Designing a minibinder against a DUF4440 domain-containing protein

The target is a DUF4440 domain-containing protein from the Chryseobacterium group.

Target sequence: MGSIKLLDAYLQDNDEKIVDILQPDVSFGHSNGWIQSFEDFKKDFSSKKVTYREIQQTELSEIKKYKNTVSIRRKIKVSGTYKNQDFEMKLALLEIWIRKNAVWKLWSRQSVEIKP

Starting binder sequence: NYGGLTPEQVVALVRRFAAEVGDPSGQRQVEALVDELHGTDDEEDKDILASLLYMIATLIEMDAASQRRQRA

In silico complex, binder last:
Amino acid sequence: MGSIKLLDAYLQDNDEKIVDILQPDVSFGHSNGWIQSFEDFKKDFSSKKVTYREIQQTELSEIKKYKNTVSIRRKIKVSGTYKNQDFEMKLALLEIWIRKNAVWKLWSRQSVEIKP
Amino acid sequence: NYGGLTPEQVVALVRRFAAEVGDPSGQRQVEALVDELHGTDDEEDKDILASLLYMIATLIEMDAASQRRQRA
């Protein structure tokens, strides 16, 4: 099973195995300019401050490869809870994946909310 | 090690799922990568491209299955 499918599945299942497909220096950028570190992500994920009920890819927009690094742009619909409040939104994602030891690991993700 | 598949089996798989999802942008991205795979003589480059296509195929497979269930 490929690492991108695993990422979305682990997010939906709140599965701590997600750390196995993250670079130790991964970061997650958000629409408001916050850059969430690996440690911030782990804390929020483990405490269930954020949960994901459904993640559905709606478009695979762009793939660019350079050696063992790939830049992926994709769009998703996502629903879940944040601080126990339901959310539903559409996101445009830029993801940078690095292949190391035959495993693709996420190095960086920037998300931007797509408003209706 | 592309899920126990050969590179050409991965190509067939990703093309199948890309067509089922009905995402023309995704189909163009997949075909560009397949062209790159077939055009290189570098074994390391072939390995990276096949593993990338496998990662994409499994992503697309999940979306195709989800869309079939929603239409039913």
């Amino acid at each position: 099973m490929g690492s991108i499918k695993l990422l979305d599945a682990y997010l939906q299942d709140n599965d701590e195995k997600i750390v196995d497909i993250l670079q130790p220096d991964v970061s997650f950028g958000h629409s408001n300019g916050w850059i969430q570190s690996f440690e911030d992500f782990k804390k929020d994920f483990s405490s269930k401050k954020v949960t994901y009920r459904e993640i559905q890819q709606t478009e695979l927009s762009e793939i660019k490869k350079y050696k063992n690094t790939v830049s992926i742009r994709r769009k998703i619909k996502v629903s879940g809870t944040y601080k126990n409040q339901d959310f539903e939104m559409k996101l445009a994602l830029l993801e940078i994946w690095i292949r190391k030891n035959a495993v693709w690991k996420l190095w960086s993700r920037q998300s931007v909310e797509i408003k209706p | 090690n592309y899920g126990g598949l050969t590179p050409e089996q991965v190509v067939a798989l990703v093309r199948r799922f890309a067509a089922e999802v009905g995402d023309p942008s995704g189909q163009r991205q997949v075909e560009a990568l397949v062209d790159e795979l077939h055009g290189t003589d570098d074994e390391e480059d072939k390995d990276i491209l096949a593993s990338l296509l496998y990662m994409i195929a499994t992503l697309i497979e999940m979306d195709a299955a989800s869309q079939r269930r929603q239409r039913a």

Every structure here, and every gain, loss or unchanged result, is computed rather than measured.

1. Problem: In the starting binder, our first working design, Tyr54 rests against target Met1 and hydrogen-bonds to its backbone, while Met55 contacts target Gly2, Ser3, Ile4 and Trp104. If we introduce Tyr54Met and Met55Ile, should we expect improvement? Solution: No, expect a decline. The variant cannot be placed reliably on the target. Branched isoleucine may fit poorly where flexible methionine lies, though the two substitutions are not separated here.

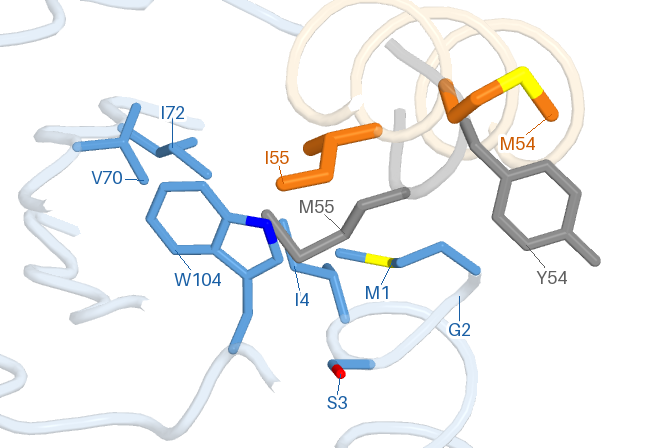
Met55Ile and Tyr54Met near target Met1, Ile4 and Trp104, with old side chains gray, new ones orange and target residues blue. Dashes in these pictures mark polar contacts in a single prediction; the text counts only contacts that most of the models share.

2. Problem: Binder Asp45 forms a salt bridge with target Lys65, and Gln70 grazes target Gln56. Are Asp45Trp and Gln70His worth making? Solution: Probably not; binding is predicted to fall sharply. No dependable arrangement of the complex emerges. Replacing a small acid beside lysine with a bulky, uncharged ring is the likelier cause.

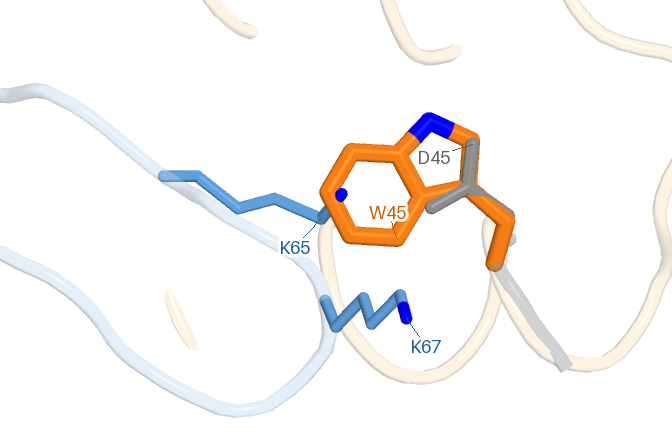
Asp45Trp, overlaid on the working design's pose, beside target Lys65 and Lys67.

3. Problem: Binder Ile48 lies against target Lys65, Lys67, Asn68 and Trp104, and Met55 against target Gly2 through Ile4 and Trp104. True or false: Ile48Asp with Met55Ala would boost affinity. Solution: False; predicted affinity drops steeply, and the binder's position becomes uncertain. Both substitutions remove nonpolar surface around target Trp104, which probably undermines a shared hydrophobic patch.

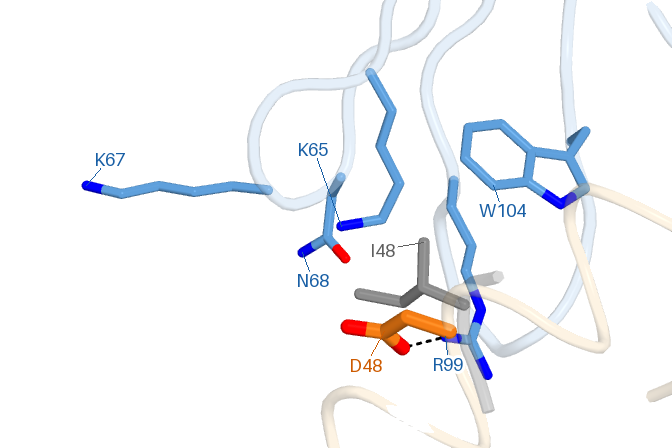
Ile48Asp among target Lys65, Lys67, Asn68, Arg99 and Trp104.

4. Problem: Binder Ser25 hydrogen-bonds to the backbone of target Leu60 and Ser61, and Glu61 just reaches target Lys5. Should we expect Ser25Ala and Glu61Pro to improve the binder? Solution: No, expect no meaningful change, so the working design stays. Ala25 brushes target Glu59 and Leu60, and Pro61 brushes target Leu6. The binder shifts, bringing Leu52 onto target Trp104 and Met55 onto target Trp97 while giving up some packing elsewhere. These exchanges may roughly cancel.

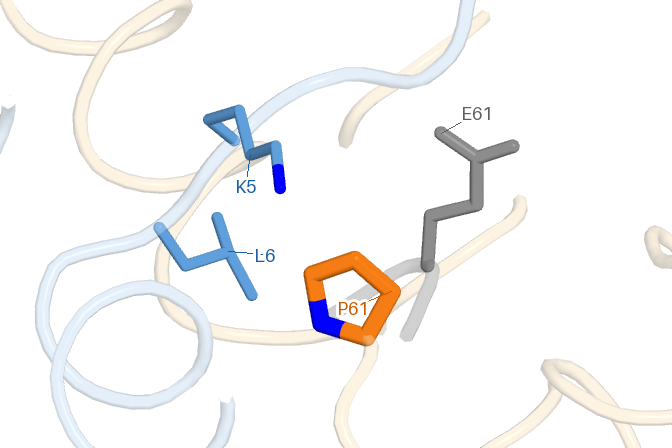
Glu61Pro beside target Lys5 and Leu6.

5. Problem: Binder Ser51 hydrogen-bonds to target Arg99 and Trp104, Leu52 contacts target Lys65 and Val70, and Met55 meets the target's N-terminal residues and Trp104. Is it worth trying Ser51Met, Leu52Trp and Met55Trp? Solution: Probably not; a large loss of binding is predicted. The variant has no trustworthy placement. Three larger side chains probably overcrowd this surface, and methionine lacks serine's hydroxyl.

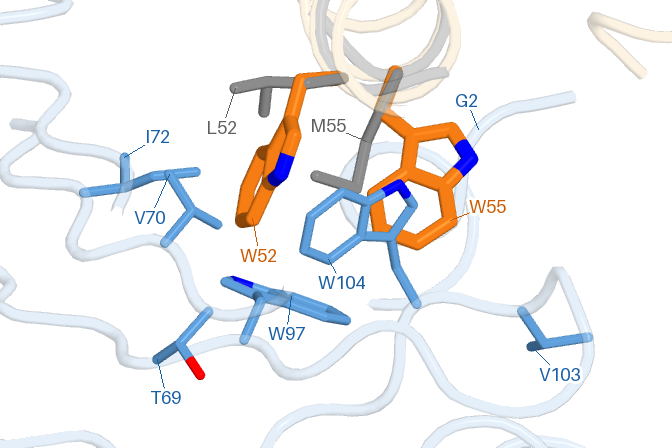
Met55Trp and Leu52Trp, overlaid on the working design's pose, near target Val70, Ile72, Trp97 and Trp104.

6. Problem: Binder Ser51 hydrogen-bonds to target Arg99 and Trp104, and Ile56 leans on target Ile63. True or false: Ser51Ile with Ile56Phe would raise affinity. Solution: False; computed affinity goes far down, with no clear binding geometry. Isoleucine cannot supply serine's side-chain hydrogen bonds, and phenylalanine may be too large for its space. Either could be responsible.

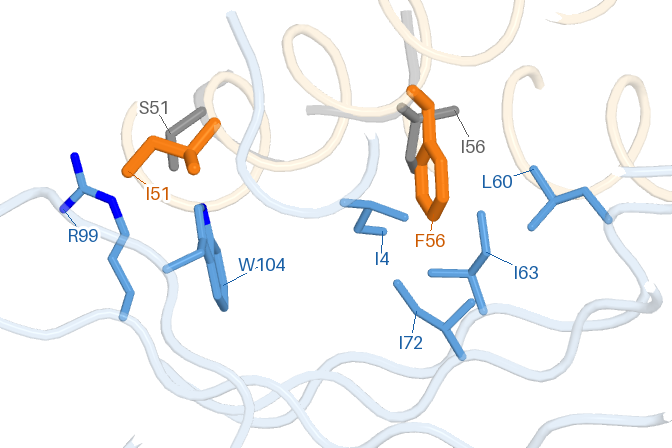
Ser51Ile and Ile56Phe, overlaid on the working design's pose, near target Leu60, Ile63, Arg99 and Trp104.

7. Problem: Binder Ile48 contacts target Lys65, Lys67, Asn68 and Trp104, Tyr54 holds target Met1, and Ile60 skims target Leu60. If we introduce Ile48Val, Tyr54Met and Ile60Val, should the binder improve? Solution: No, expect about the same binding; none is kept. Val48 sits against target Arg99 and Trp104, Met54 grazes target Met1 and Gly2, and Val60 makes no lasting contact. Binder Met62 gains packing with target Asp8, and Ser66 a hydrogen bond to target Glu54. Valine probably preserves enough nonpolar surface at position 48. Tolerance of Tyr54Met here also points toward Met55Ile as the trouble in variant 1.

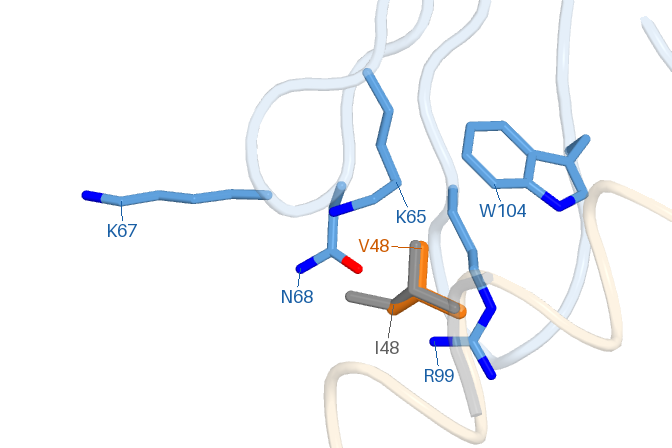
Ile48Val among target Lys65, Asn68, Arg99 and Trp104.

8. Problem: Binder Gln29 lies along target Ser61 through Ile63, hydrogen-bonding to the backbone. Leu33 touches target Ile63, and Leu52 touches target Lys65 and Val70. Are Gln29Met, Leu33Trp and Leu52Val worthwhile? Solution: Not for binding; no change is expected, and the working design stands. Met29 meets target Leu60, Trp33 covers target Ile63 through Lys65, and Val52 meets target Trp104. The salt bridges from binder Glu36 to target Lys65 and from binder Asp47 to target Arg99 disappear, so new packing may only compensate for lost polar contacts.

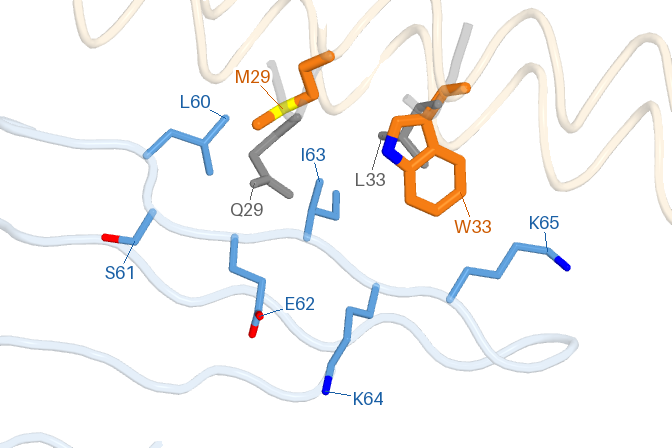
Gln29Met and Leu33Trp along target Leu60 through Lys65.

9. Problem: Binder Asn1 has no stable target contact, Ile48 lies by target Lys65, Lys67, Asn68 and Trp104, and Met55 by target Ile4 and Trp104. True or false: Asn1Trp, Ile48Arg and Met55Ile would strengthen binding. Solution: False; predicted affinity falls greatly, and the complex is poorly defined. Arginine puts positive charge near the target's lysines, where repulsion is plausible, and Met55Ile is already suspect.

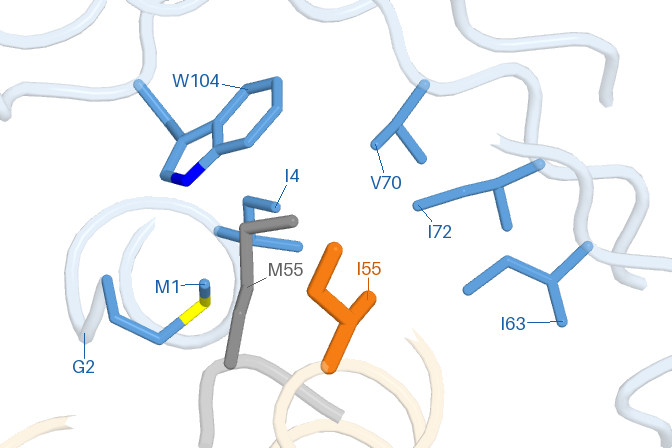
Met55Ile near target Ile4, Val70, Ile72 and Trp104.

10. Problem: Binder Ser51 hydrogen-bonds to target Arg99 and Trp104, and Met55 nestles against that tryptophan and the target's N-terminus. Should we expect a gain from Ser51Tyr and Met55Phe? Solution: No, expect a decline. The modelled placement is too uncertain to show new contacts. Rigid rings may fit poorly in spaces that suit a small hydroxyl and a flexible chain.

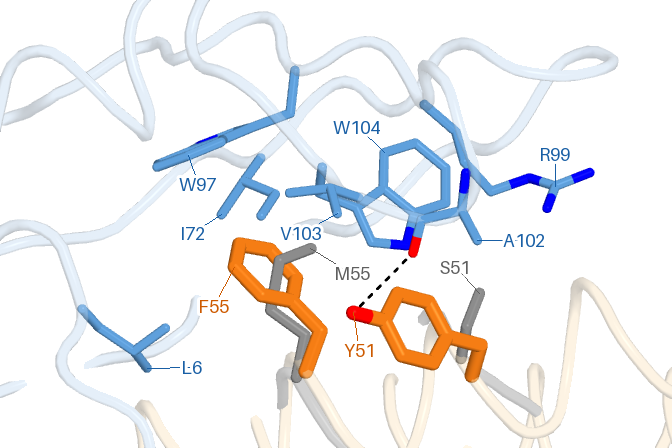
Met55Phe and Ser51Tyr near target Trp97, Arg99 and Trp104.

11. Problem: Binder Ile56 contacts target Ile63, and Leu59 contacts target Ile4 and Gln57. Is Ile56Lys with Leu59Val worth it? Solution: Probably not; binding is predicted to fall. The variant finds no convincing position. Burying lysine's charge against a nonpolar residue is a likely cost, although valine's share is unknown.

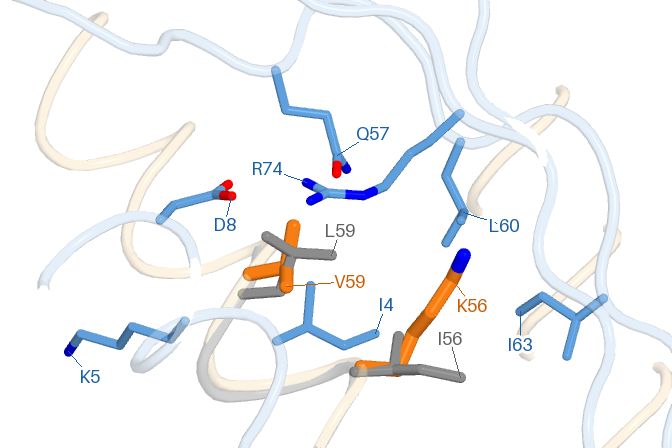
Leu59Val and Ile56Lys, overlaid on the working design's pose, near target Ile4, Gln57, Leu60 and Ile63.

12. Problem: Binder Gly26 shares a backbone hydrogen bond with target Leu60, Asp45 pairs with target Lys65, and Ser66 has no regular partner. True or false: Gly26Ile, Asp45Glu and Ser66Trp would boost affinity. Solution: True, predicted affinity goes up, and all three enter the working design. Ile26 presses against target Leu60, Glu45 keeps the salt bridge, and Trp66 grazes target Gln56. Binder Leu59 also reaches target Leu60, while Leu33 moves from target Ile63 to Lys65. Better burial of the target's Leu60 is a plausible reason, though no substitution is tested alone.

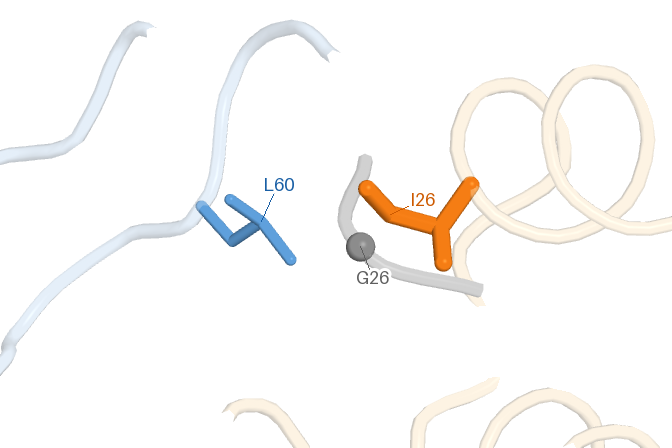
Gly26Ile beside target Leu60.

13. Problem: Binder Leu52 now contacts target Lys65, Val70 and Trp104, and Tyr54 contacts target Met1. Leu59 touches target Ile4 and Leu60, with a backbone hydrogen bond to target Gln57. If we introduce Leu52Glu, Tyr54Phe and Leu59Trp, should the binder improve? Solution: No, expect a large decline. Glu52 keeps its neighbors and adds a salt bridge to target Lys65, Phe54 skims target Ile4, and Trp59 reaches target Leu60, Ile72, Arg74 and Trp97. Binder Asp47 loses its bridge to target Arg99. The contacts alone do not explain so large a fall; a partly buried charge or crowding by tryptophan might.

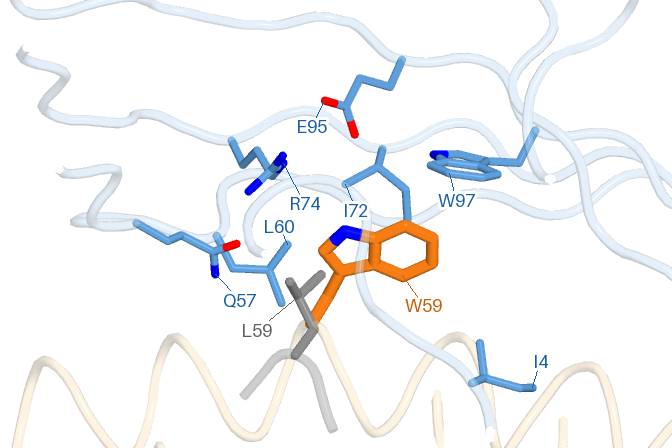
Leu59Trp among target Gln57, Leu60, Ile72, Arg74 and Trp97.

14. Problem: Binder Leu33 rests on target Lys65, while Asp47 and Glu61 form salt bridges with target Arg99 and Lys5, respectively. Are Leu33Gln, Asp47Leu and Glu61Ile worth making? Solution: Probably not; weaker binding is predicted. Gln33 still touches target Lys65, but Leu47 and Ile61 find no lasting partners. The binder shifts, its Glu45 pairing with target Arg99 and its Ser51 losing the hydrogen bond to target Trp104. Removing both acids probably worsens the match to these basic residues.

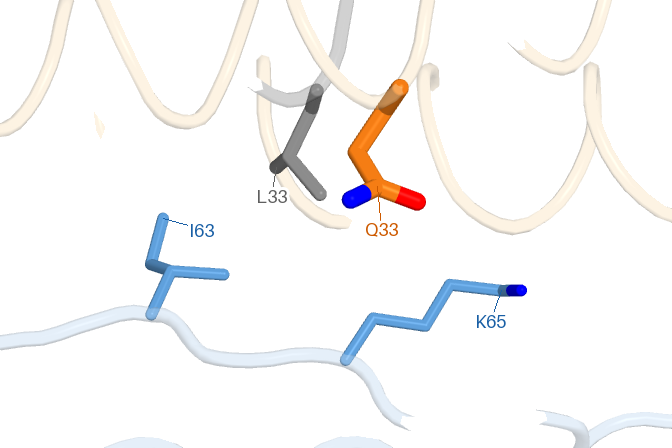
Leu33Gln beside target Ile63 and Lys65.

15. Problem: Binder Tyr2 brushes target Arg99, Gln29 hydrogen-bonds to the backbone of target Ile63, and Asp47 pairs with target Arg99. True or false: Tyr2Asp, Gln29Trp and Asp47Trp would raise affinity. Solution: False; modelled affinity goes down. Trp29 spreads over target Leu60 through Ile63, while Asp2 and Trp47 engage nothing consistently. Variant 8 loses similar polar contacts without a net penalty, so the replacement packing may compensate less well here.

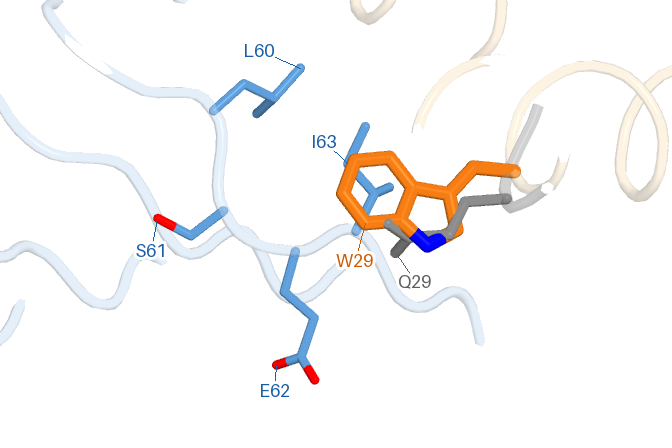
Gln29Trp along target Leu60, Ser61, Glu62 and Ile63.

16. Problem: Binder Ile48 contacts target Asn68, Arg99 and Trp104, and Leu59 contacts target Ile4, Gln57 and Leu60. Should we expect Ile48Ala and Leu59Arg to help? Solution: No, expect a steep decline. No reliable complex is predicted. Alanine probably leaves target Trp104 less covered, while arginine brings a long, charged chain into largely nonpolar surroundings.

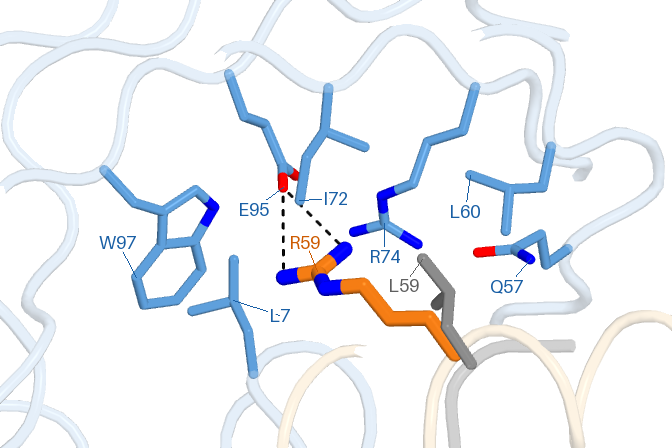
Leu59Arg near target Gln57, Leu60, Arg74 and Trp97.

17. Problem: Binder Leu59 lies against target Ile4 and Leu60, with a backbone hydrogen bond to target Gln57, and Asp63 lightly touches target Gln57, Glu59 and Leu60. Are Leu59Ala and Asp63Glu worth it? Solution: Probably, yes. A large gain in binding is predicted, and both join the working design. Ala59 retains contact with target Ile4. Glu63 hydrogen-bonds to target Gln57 and the backbone of target Leu60, and lies along target Thr58 and Glu59. Binder Ile26, Met55 and Met62 gain contacts with target Ser61, Trp97 and Lys5, respectively. Glutamate's extra reach and the room freed by alanine may work together, but their effects are not separated.

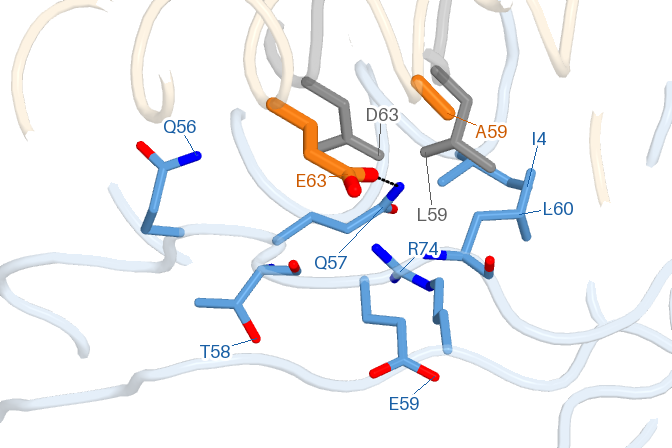
Asp63Glu and Leu59Ala near target Ile4 and Gln56 through Leu60.

The best design overall is variant 17, which carries Gly26Ile, Asp45Glu, Leu59Ala, Asp63Glu and Ser66Trp. It is predicted to bind far better than the start, and its interface is modelled with confidence.

Final binder sequence: NYGGLTPEQVVALVRRFAAEVGDPSIQRQVEALVDELHGTDDEEEKDILASLLYMIATAIEMEAAWQRRQRA

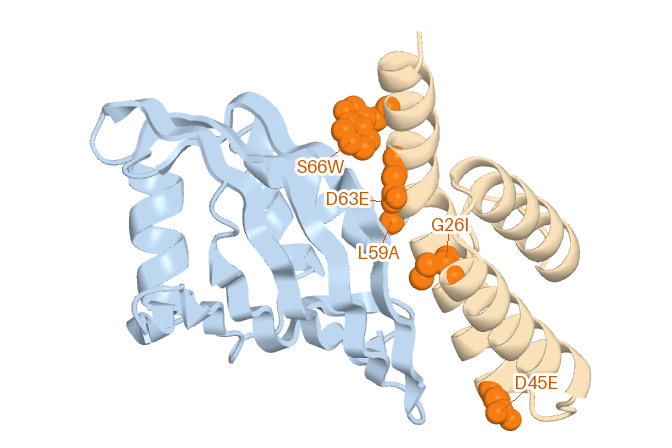
The final complex, with the target pale blue, the binder pale orange and side chains that differ from the start as orange spheres.

The predictions favor a binder whose third helix lays moderately sized nonpolar side chains across target Ile4, Ile63, Val70, Trp97 and Trp104. Binder Ile48, Leu52, Met55 and Ile56 form this core, with valine tolerated at 48 and 52 in the combinations tried. Beside them, small Ser51 hydrogen-bonds to target Arg99 and Trp104.

Along the target strand from Gln56 to Ser61, the favored binder has nonpolar Ile26, small Ala59 combined with hydrogen-bonding Glu63, and Trp66 at the edge. Around the rim, binder Glu36, Asp47 and Glu61 supply acids for target Lys65, Arg99 and Lys5, respectively.

The predictions disfavor charges in the binder's core, alanine at 48, larger residues at 51, tryptophan at 45, tryptophan or arginine at 59, and replacing the acids at 47 and 61 together. Every variant that replaces Met55 also fares worse. Because the substitutions all come in groups, these preferences for single positions remain inferences.